Student: What is the target?

Tutor: A bacterial histidine kinase, or possibly one domain of it. The binder is a nanobody, numbered sequentially rather than by an antibody scheme.

Student: Here is the target: MNILLVDDEKKFASMLAKRLKLRGIKVDYFFDANTAIQRVENCKNYDVAVLDVKMPGMGGIELRRKLSSIDPRMKFIFLTGHGSKNDYKTGISEASYYLPKPLKINDLIETLYVVAPQNEENKNNF

And the starting nanobody: QVQLVESGGGLVQAEGSLRLSCLVSGDVSDIILMGWYRQAPGKQREFVARIFSSGRTNYADSVRGRFTISKDNSKKTLYLQMGSLQPEDTAVYYCRLISDYLYWGQGTQVTVSS

Structure prediction before any mutation:
């Protein structure tokens, strides 16, 4: 399972990536949307993108739209601030999940395995 | 440290059944999920079944309806009941556990003869 993580909070992003790696989850992390877009445009395949909703410049909702246009098979998990209720009804709710901050890593790991049902084989068709 | 020990593998004829067990030893209070994977010679390791701490289950399409994953928390044991076995089910079966870390068992051989 290959994960793209985008969050402008550098210590949070790097710490989360390290904790996921200990659990066998490969993570590439970025601190802004533009660098993440460039990585995906350069043919790096990811199964799930974990996107902070509120970031300077391009936020997670807009970033998801751009990433989906590059790779329609990519799945998305949004990290949201407390109390955001309108973020989960934007028309692509079946492929998108929302998790509140402060993030419980066990909830993220469970959601990753729900969203990306099997990724350890048969990735060579595209 | 956490250790996973699989048992119950062996040789079985096609259409037969086996039950795999995975004993979890060590301090393991924060399990997120457990699962079974398999690897046939010369092939990549593939997902078979998983069970979450909640009891939710997922299965690979190739085993859905034939295999059942379950757990017994009091015995710290994960099970895989395998029915209607076919030669293509021949593989080494691995137990996997995710908690603080990712843990793998050493594997148990299942061989299905035609």
């Amino acid at each position: 399972m290959n994960i793209l993580l985008v969050d402008d909070e550098k210590k949070f992003a790097s710490m989360l990536a390290k904790r996921l790696k200990l659990r066998g989850i490969k993570v590439d992390y970025f601190f802004d949307a533009n660098t993440a877009i460039q990585r995906v445009e350069n043919c790096k395949n990811y199964d799930v993108a974990v996107l902070d909703v509120k970031m300077p410049g391009m936020g997670g909702i807009e970033l998801r739209r751009k990433l989906s246009s590059i790779d329609p098979r990519m799945k998305f998990i949004f990290l949201t601030g407390h109390g955001s209720k309108n973020d989960y009804k934007t028309g692509i709710s079946e492929a998108s999940y929302y998790l509140p901050k402060p993030l419980k890593i066990n909830d993220l790991i469970e959601t990753l395995y729900v969203v990306a049902p099997q990724n350890e084989e048969n990735k060579n068709n595209f | 440290q956490v250790q996973l020990v699989e048992s119950g593998g062996g040789l079985v004829q096609a259409e037969g059944s086996l039950r795999l067990s995975c004993l979890v030893s060590g301090d393991v209070s924060d399990i997120i999920l457990m699962g079974w994977y398999r690897q046939a010679p010369g092939k990549q390791r593939e997902f078979v079944a998983r069970i979450f701490s909640s009891g939710r289950t997922n299965y690979a399409d190739s085993v859905r309806g034939r295999f059942t994953i379950s757990k017994d928390n009091s015995k710290k044991t994960l099970y895989l009941q395998m029915g209607s076995l076919q030669p293509e089910d021949t593989a080494v079966y691995y137990c996997r556990l995710i908690s603080d870390y990712l843990y793998w068992g050493q594997g148990t051989q299942v061989t299905v003869s035609s």

Where do they meet?

Tutor: On the target's helical residues Leu22, Arg23, Asn106, Ile109, Glu110, Tyr113 and Val114, plus Gly24 and Gln118 in loops. All structures and binding effects here are computed, not measured.

Student: With the starting nanobody as the working design, take D100R in CDR3, where Asp100 grazes the target's Leu22 and Arg23. Does the variant retain, exceed or fall short of its binding?

Tutor: It is predicted to fall far short, with no reliable placement on the target. A positive charge beside Arg23 may be repelled.

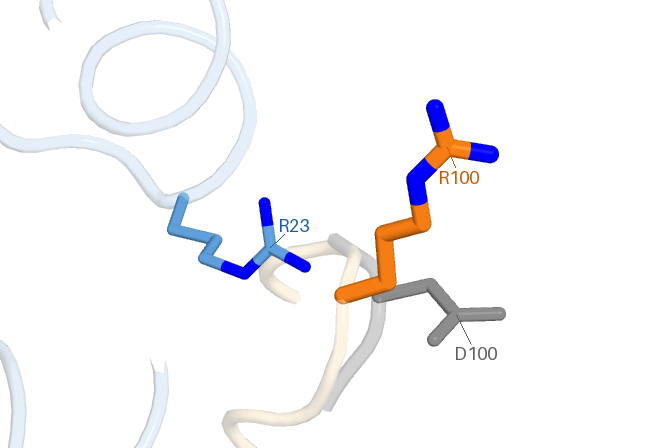
D100R near the target's Arg23, with the old side chain gray, the new one orange and target residues blue. Here and below, any dashes link polar atoms that lie close in one sampled model; a bond that most other predictions lack is treated as absent in the text.

Student: Asp30 in CDR1 has no consistent contact. How does D30N fare?

Tutor: About equally, as modelled, so Asp30 stays. Asn30 brushes the target's Asn106, while the binder's Leu102 leaves Gly24. The charge seems to matter little here.

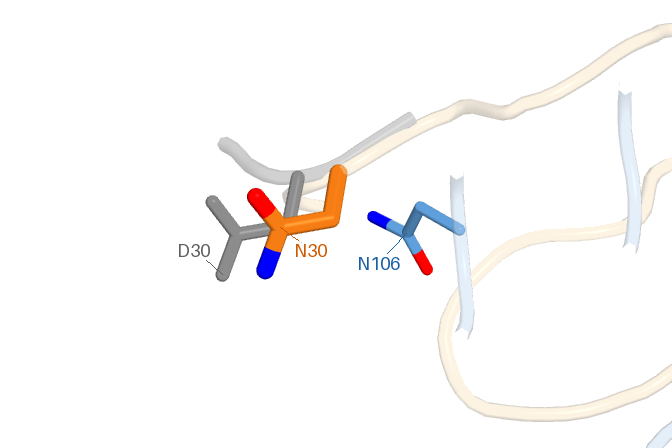
D30N with the target's Asn106.

Student: Ile32 in CDR1 rests against the target's Asn106 and Ile109, while Ser53 in CDR2 has no regular partner. With I32P and S53V, which way would binding move?

Tutor: Sharply downward, the prediction says, and no dependable arrangement emerges. Proline could distort the loop or valine crowd its neighbours, but the two edits can't be separated.

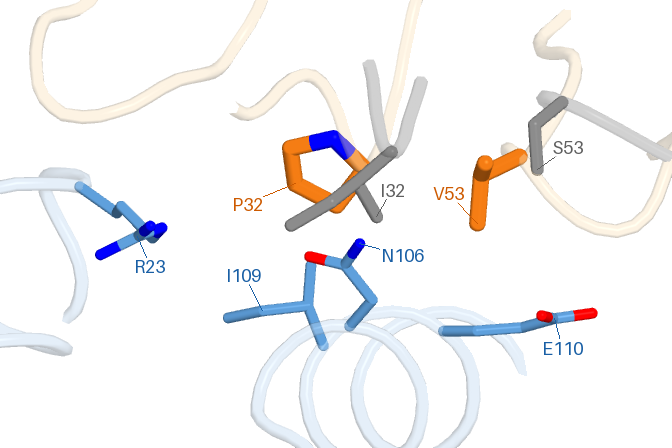
I32P and S53V with the target's Arg23, Asn106, Ile109 and Glu110.

Student: Leu33 in CDR1 lies against the target's Tyr113. How would L33K change engagement?

Tutor: It greatly weakens predicted engagement, leaving the binder's position uncertain. Leucine gives that ring a nonpolar neighbour, and burying a charge there is probably costly.

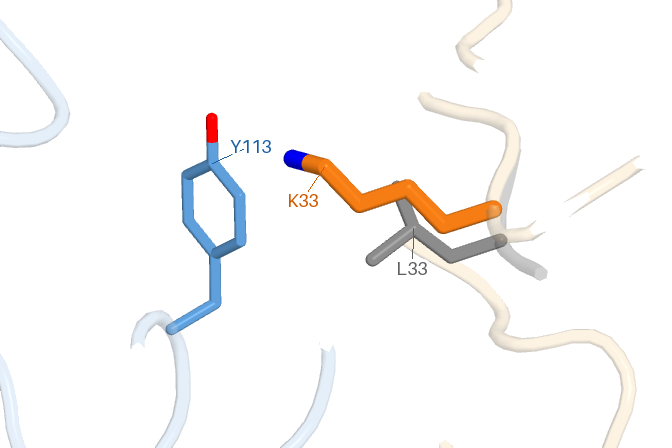
L33K with the target's Tyr113.

Student: Ser99 in CDR3 hydrogen-bonds through its backbone to the target's Arg23. Suppose S99K were introduced?

Tutor: Little change is expected, and Ser99 stays. Lysine keeps the bond, presumably because it needs only the main chain, and the binder's Phe52 also reaches Val114.

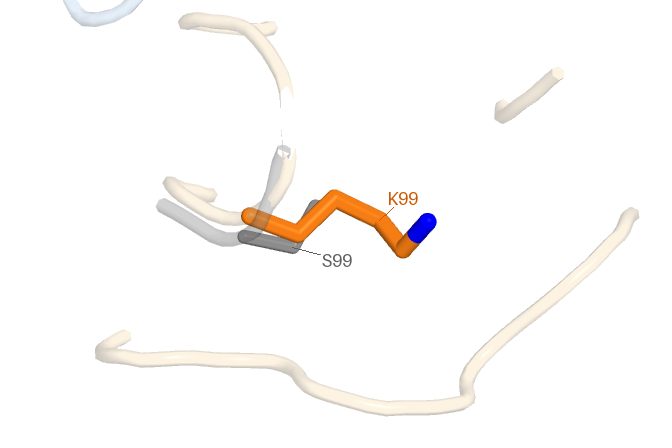
S99K, with no target residue near enough to draw.

Student: Now I32L with L102D. Ile32 touches the target's Asn106 and Ile109. Leu102 in CDR3 bonds backbone to backbone with Leu22 and lies against Arg23 and Gly24. A weaker or stronger partner?

Tutor: Weaker, by prediction. Both new residues keep those contacts, which leaves the decline unexplained, and either edit could be responsible.

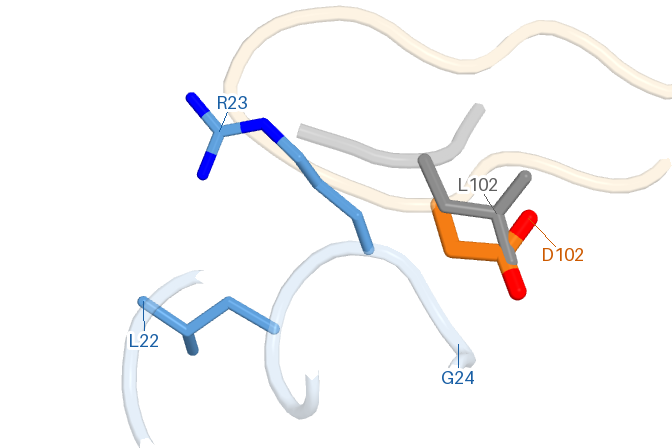
L102D with the target's Leu22, Arg23 and Gly24.

Student: Back to Ser99 and its backbone bond to Arg23. Does S99F match, beat or trail the working design?

Tutor: It trails in predicted binding. The bond survives, the binder's Phe52 reaches Val114, and its Ser53 hydrogen-bonds to Glu110, so the contacts don't account for the loss. Perhaps this position tolerates polar side chains better than an oily ring.

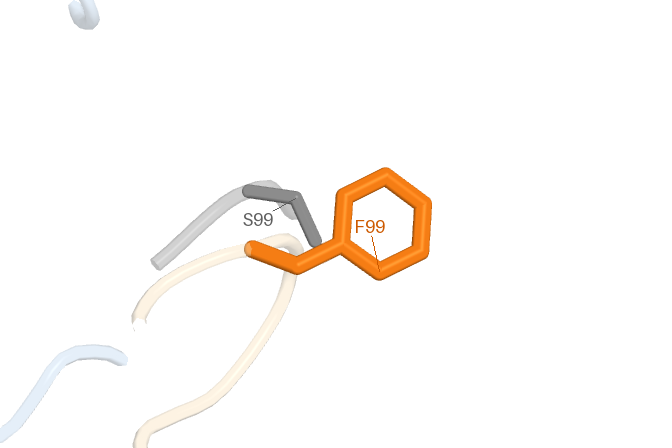
S99F, with no target residue within drawing range.

Student: Asn58 in CDR2 only skims the target's Tyr113. How does N58Q fare?

Tutor: Better, as computed, and it enters the working design. Gln58 hydrogen-bonds to the backbone of Tyr113, although the binder's Leu102 slips off Gly24. The extra methylene probably brings the amide within reach.

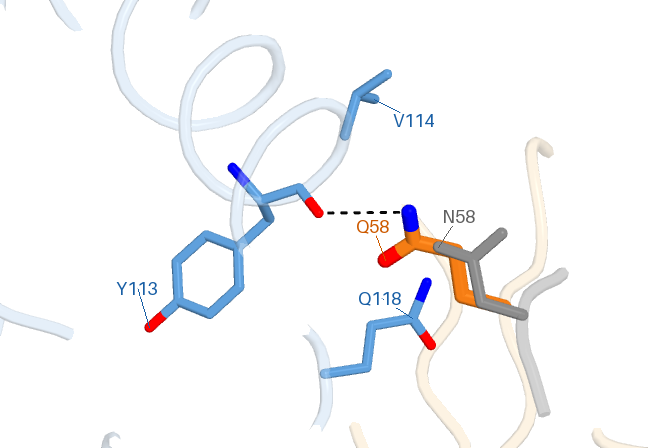
N58Q with the target's Tyr113, Val114 and Gln118.

Student: Leu33 touches the target's Tyr113, and Phe52 in CDR2 touches Glu110 and Tyr113. Where would L33D with F52Y take binding?

Tutor: Far downward, by prediction, with no trustworthy pose. Aspartate may share lysine's problem of placing a charge against the ring, though this pair doesn't isolate it.

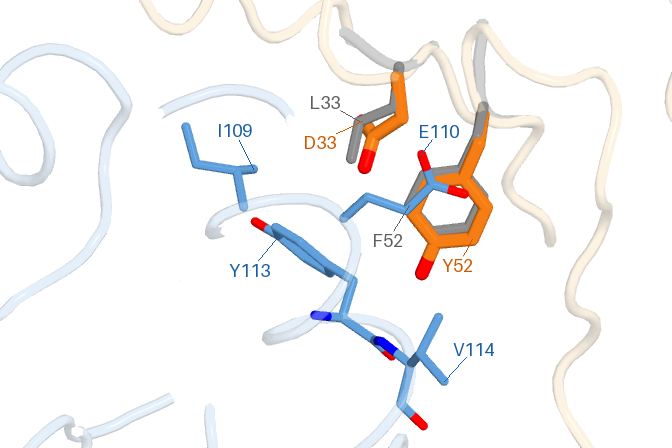
L33D and F52Y with the target's Ile109, Glu110, Tyr113 and Val114.

Student: How would D100E change engagement, given Asp100's light touch on Leu22 and Arg23?

Tutor: Predicted engagement is essentially unchanged, so Asp100 stays. Glutamate touches both just as lightly, while the binder's Ile98 loses Tyr113. Keeping a negative charge near Arg23 may be why it is tolerated where arginine is not.

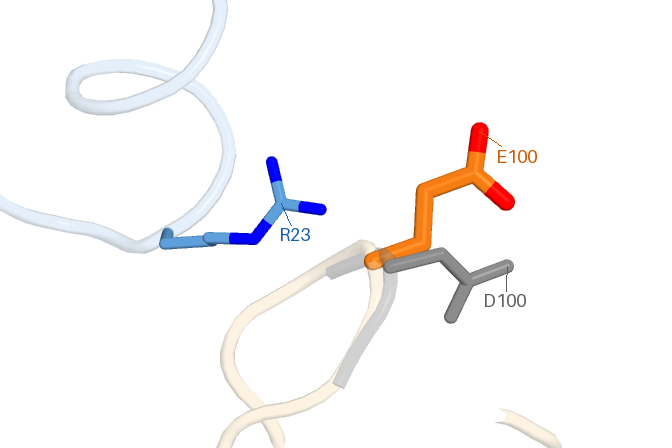
D100E with the target's Arg23.

Student: Thr57 in CDR2 makes no lasting contact. What would happen with T57I?

Tutor: Binding is expected to improve, and the edit is carried forward. Ile57 makes no lasting contact either, but the binder's neighbouring Arg56 gains a salt bridge to Glu110. The effect is plausibly indirect, through how the loop sits.

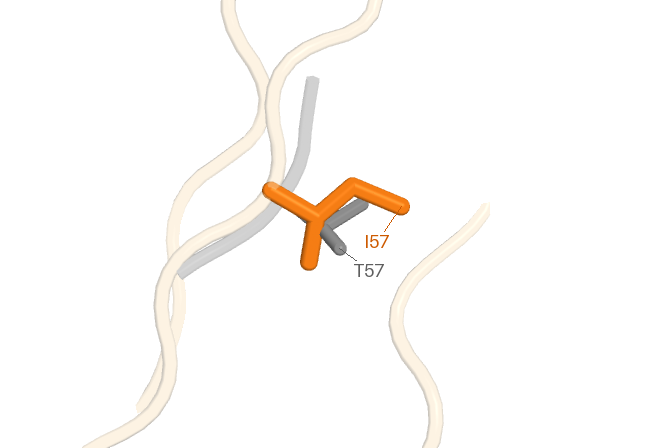
T57I, with no target residue close enough to show.

Student: Asp100 still grazes Leu22 and Arg23. On this working design, is the D100E variant weaker or stronger?

Tutor: Neither, as modelled, and Asp100 remains. The same faint contacts persist, suggesting that either acid's length will do.

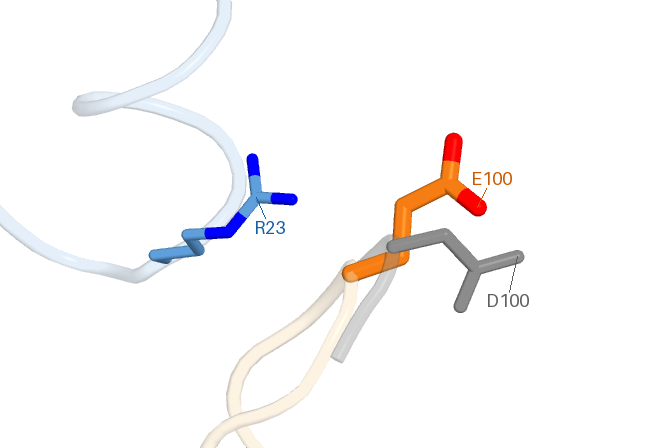
D100E beside the target's Arg23.

Student: Take I32A with L102D. Ile32 meets the target's Asn106 and Ile109, while Leu102 bonds to Leu22's backbone and touches Arg23. Does the variant retain, exceed or fall short of the working design's binding?

Tutor: It is predicted to exceed it, and both edits are kept. Ala32 holds the same partners, and Asp102 keeps its contacts and regains Gly24. The binder's Asp30 now hydrogen-bonds to Asn106 through backbone and side chain.

Alanine may let CDR1 settle closer, and aspartate may complement Arg23. The earlier decline with I32L and L102D hints that position 32 matters, but the backgrounds differ and neither edit appears alone.

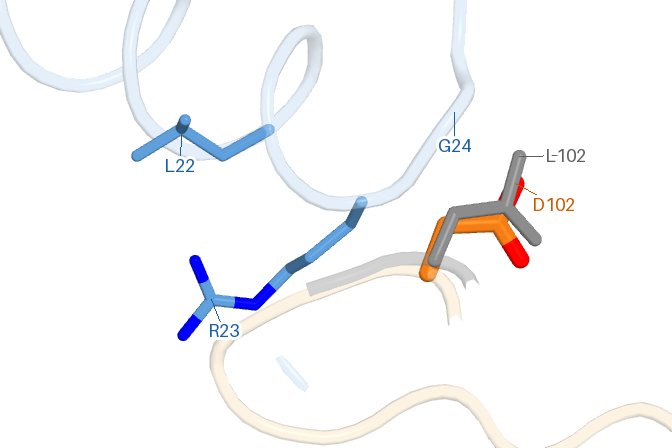
L102D alongside the target's Leu22, Arg23 and Gly24.

Student: Phe52 lies against the target's Glu110 and Tyr113. How does F52Y fare by itself?

Tutor: Worse, the prediction says. Tyr52 keeps both contacts and adds Val114, but the binder's Gln58 loses its bond to Tyr113. The hydroxyl may disturb a snug fit. The drop is milder than with L33D included, pointing to a cost from that aspartate, albeit in an earlier design.

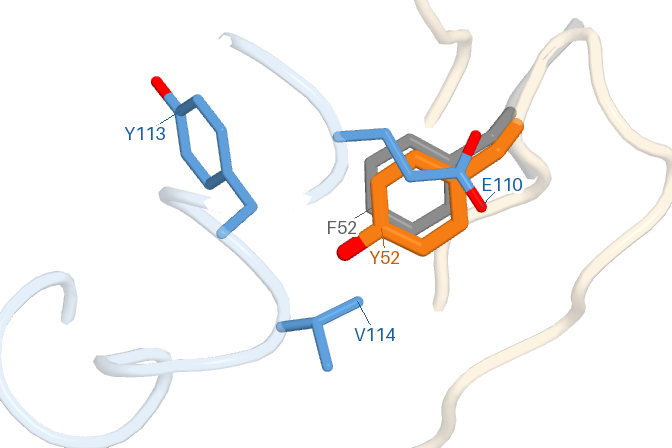
F52Y with the target's Glu110, Tyr113 and Val114.

Student: Arg50 in CDR2 lies along the target's Tyr113 and by now forms a salt bridge with Glu121. Which way would R50F move binding?

Tutor: Steeply downward, as computed. The binder adopts a different pose, with Phe50 against Val114. Phenylalanine cannot pair with an acid, so arginine's charge and reach probably help fix the orientation.

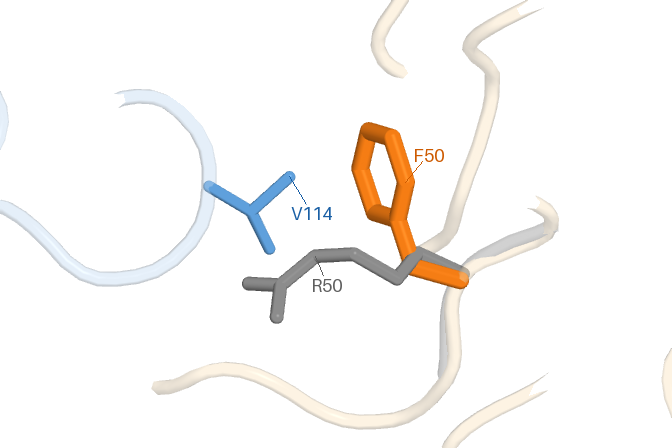
R50F with the target's Val114.

Student: And how would F52R, replacing the ring against Glu110 and Tyr113, change engagement?

Tutor: It is predicted to weaken it greatly, with no convincing placement. Although Glu110 is close, this spot seems to need a nonpolar ring, and a positive charge might be repelled by the binder's Arg50 and Arg56.

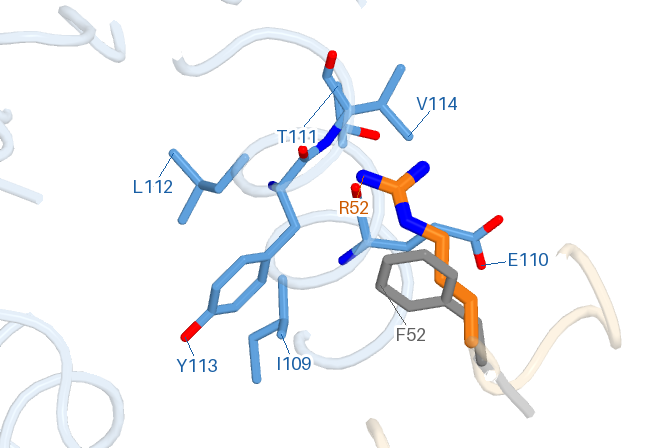
F52R with the target's Ile109 through Val114, including Glu110 and Tyr113.

Student: Which design comes out best overall?

Tutor: The one carrying I32A, T57I, N58Q and L102D. Its predicted binding is far better than the start's, and its interface is modelled with confidence.

Its sequence is: QVQLVESGGGLVQAEGSLRLSCLVSGDVSDIALMGWYRQAPGKQREFVARIFSSGRIQYADSVRGRFTISKDNSKKTLYLQMGSLQPEDTAVYYCRLISDYDYWGQGTQVTVSS

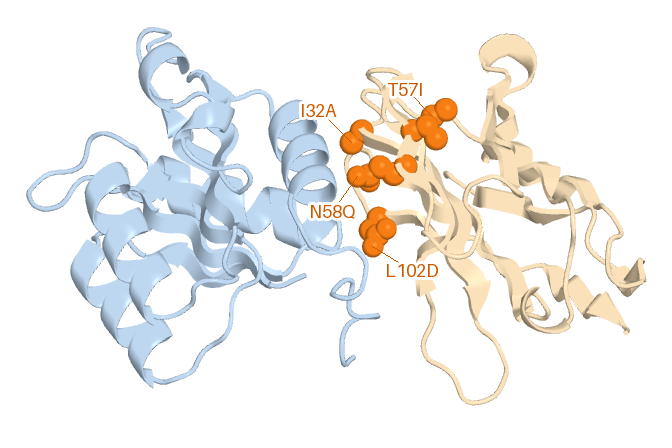
The final complex, with the target pale blue, the binder pale orange and the changed side chains as orange spheres.

Student: So what does this target want from a binder?

Tutor: The predictions favor surrounding the target's Tyr113, with nonpolar Leu33 and Phe52, a long cationic Arg50 that also pairs with Glu121, and hydrogen bonds from Arg96 and Gln58. The binder's Arg56 and Ser54 engage Glu110, with Ile57 apparently helping indirectly. Its framework residues Phe47, Tyr37 and Arg45 meet Gln118, Glu121 and Lys123 respectively.

Around the target's Leu22 and Arg23, they favor backbone bonds from binder positions 99 and 102, with Ile98 and Tyr101 packed alongside and either acid at 100. Small Ala32 and acidic Asp102 are favored as a pair, with Asp30 bonding to the target's Asn106.

They argue against a charge at binder position 33, tyrosine or arginine at 52, phenylalanine at 50 or 99, arginine at 100, and Pro32 combined with Val53.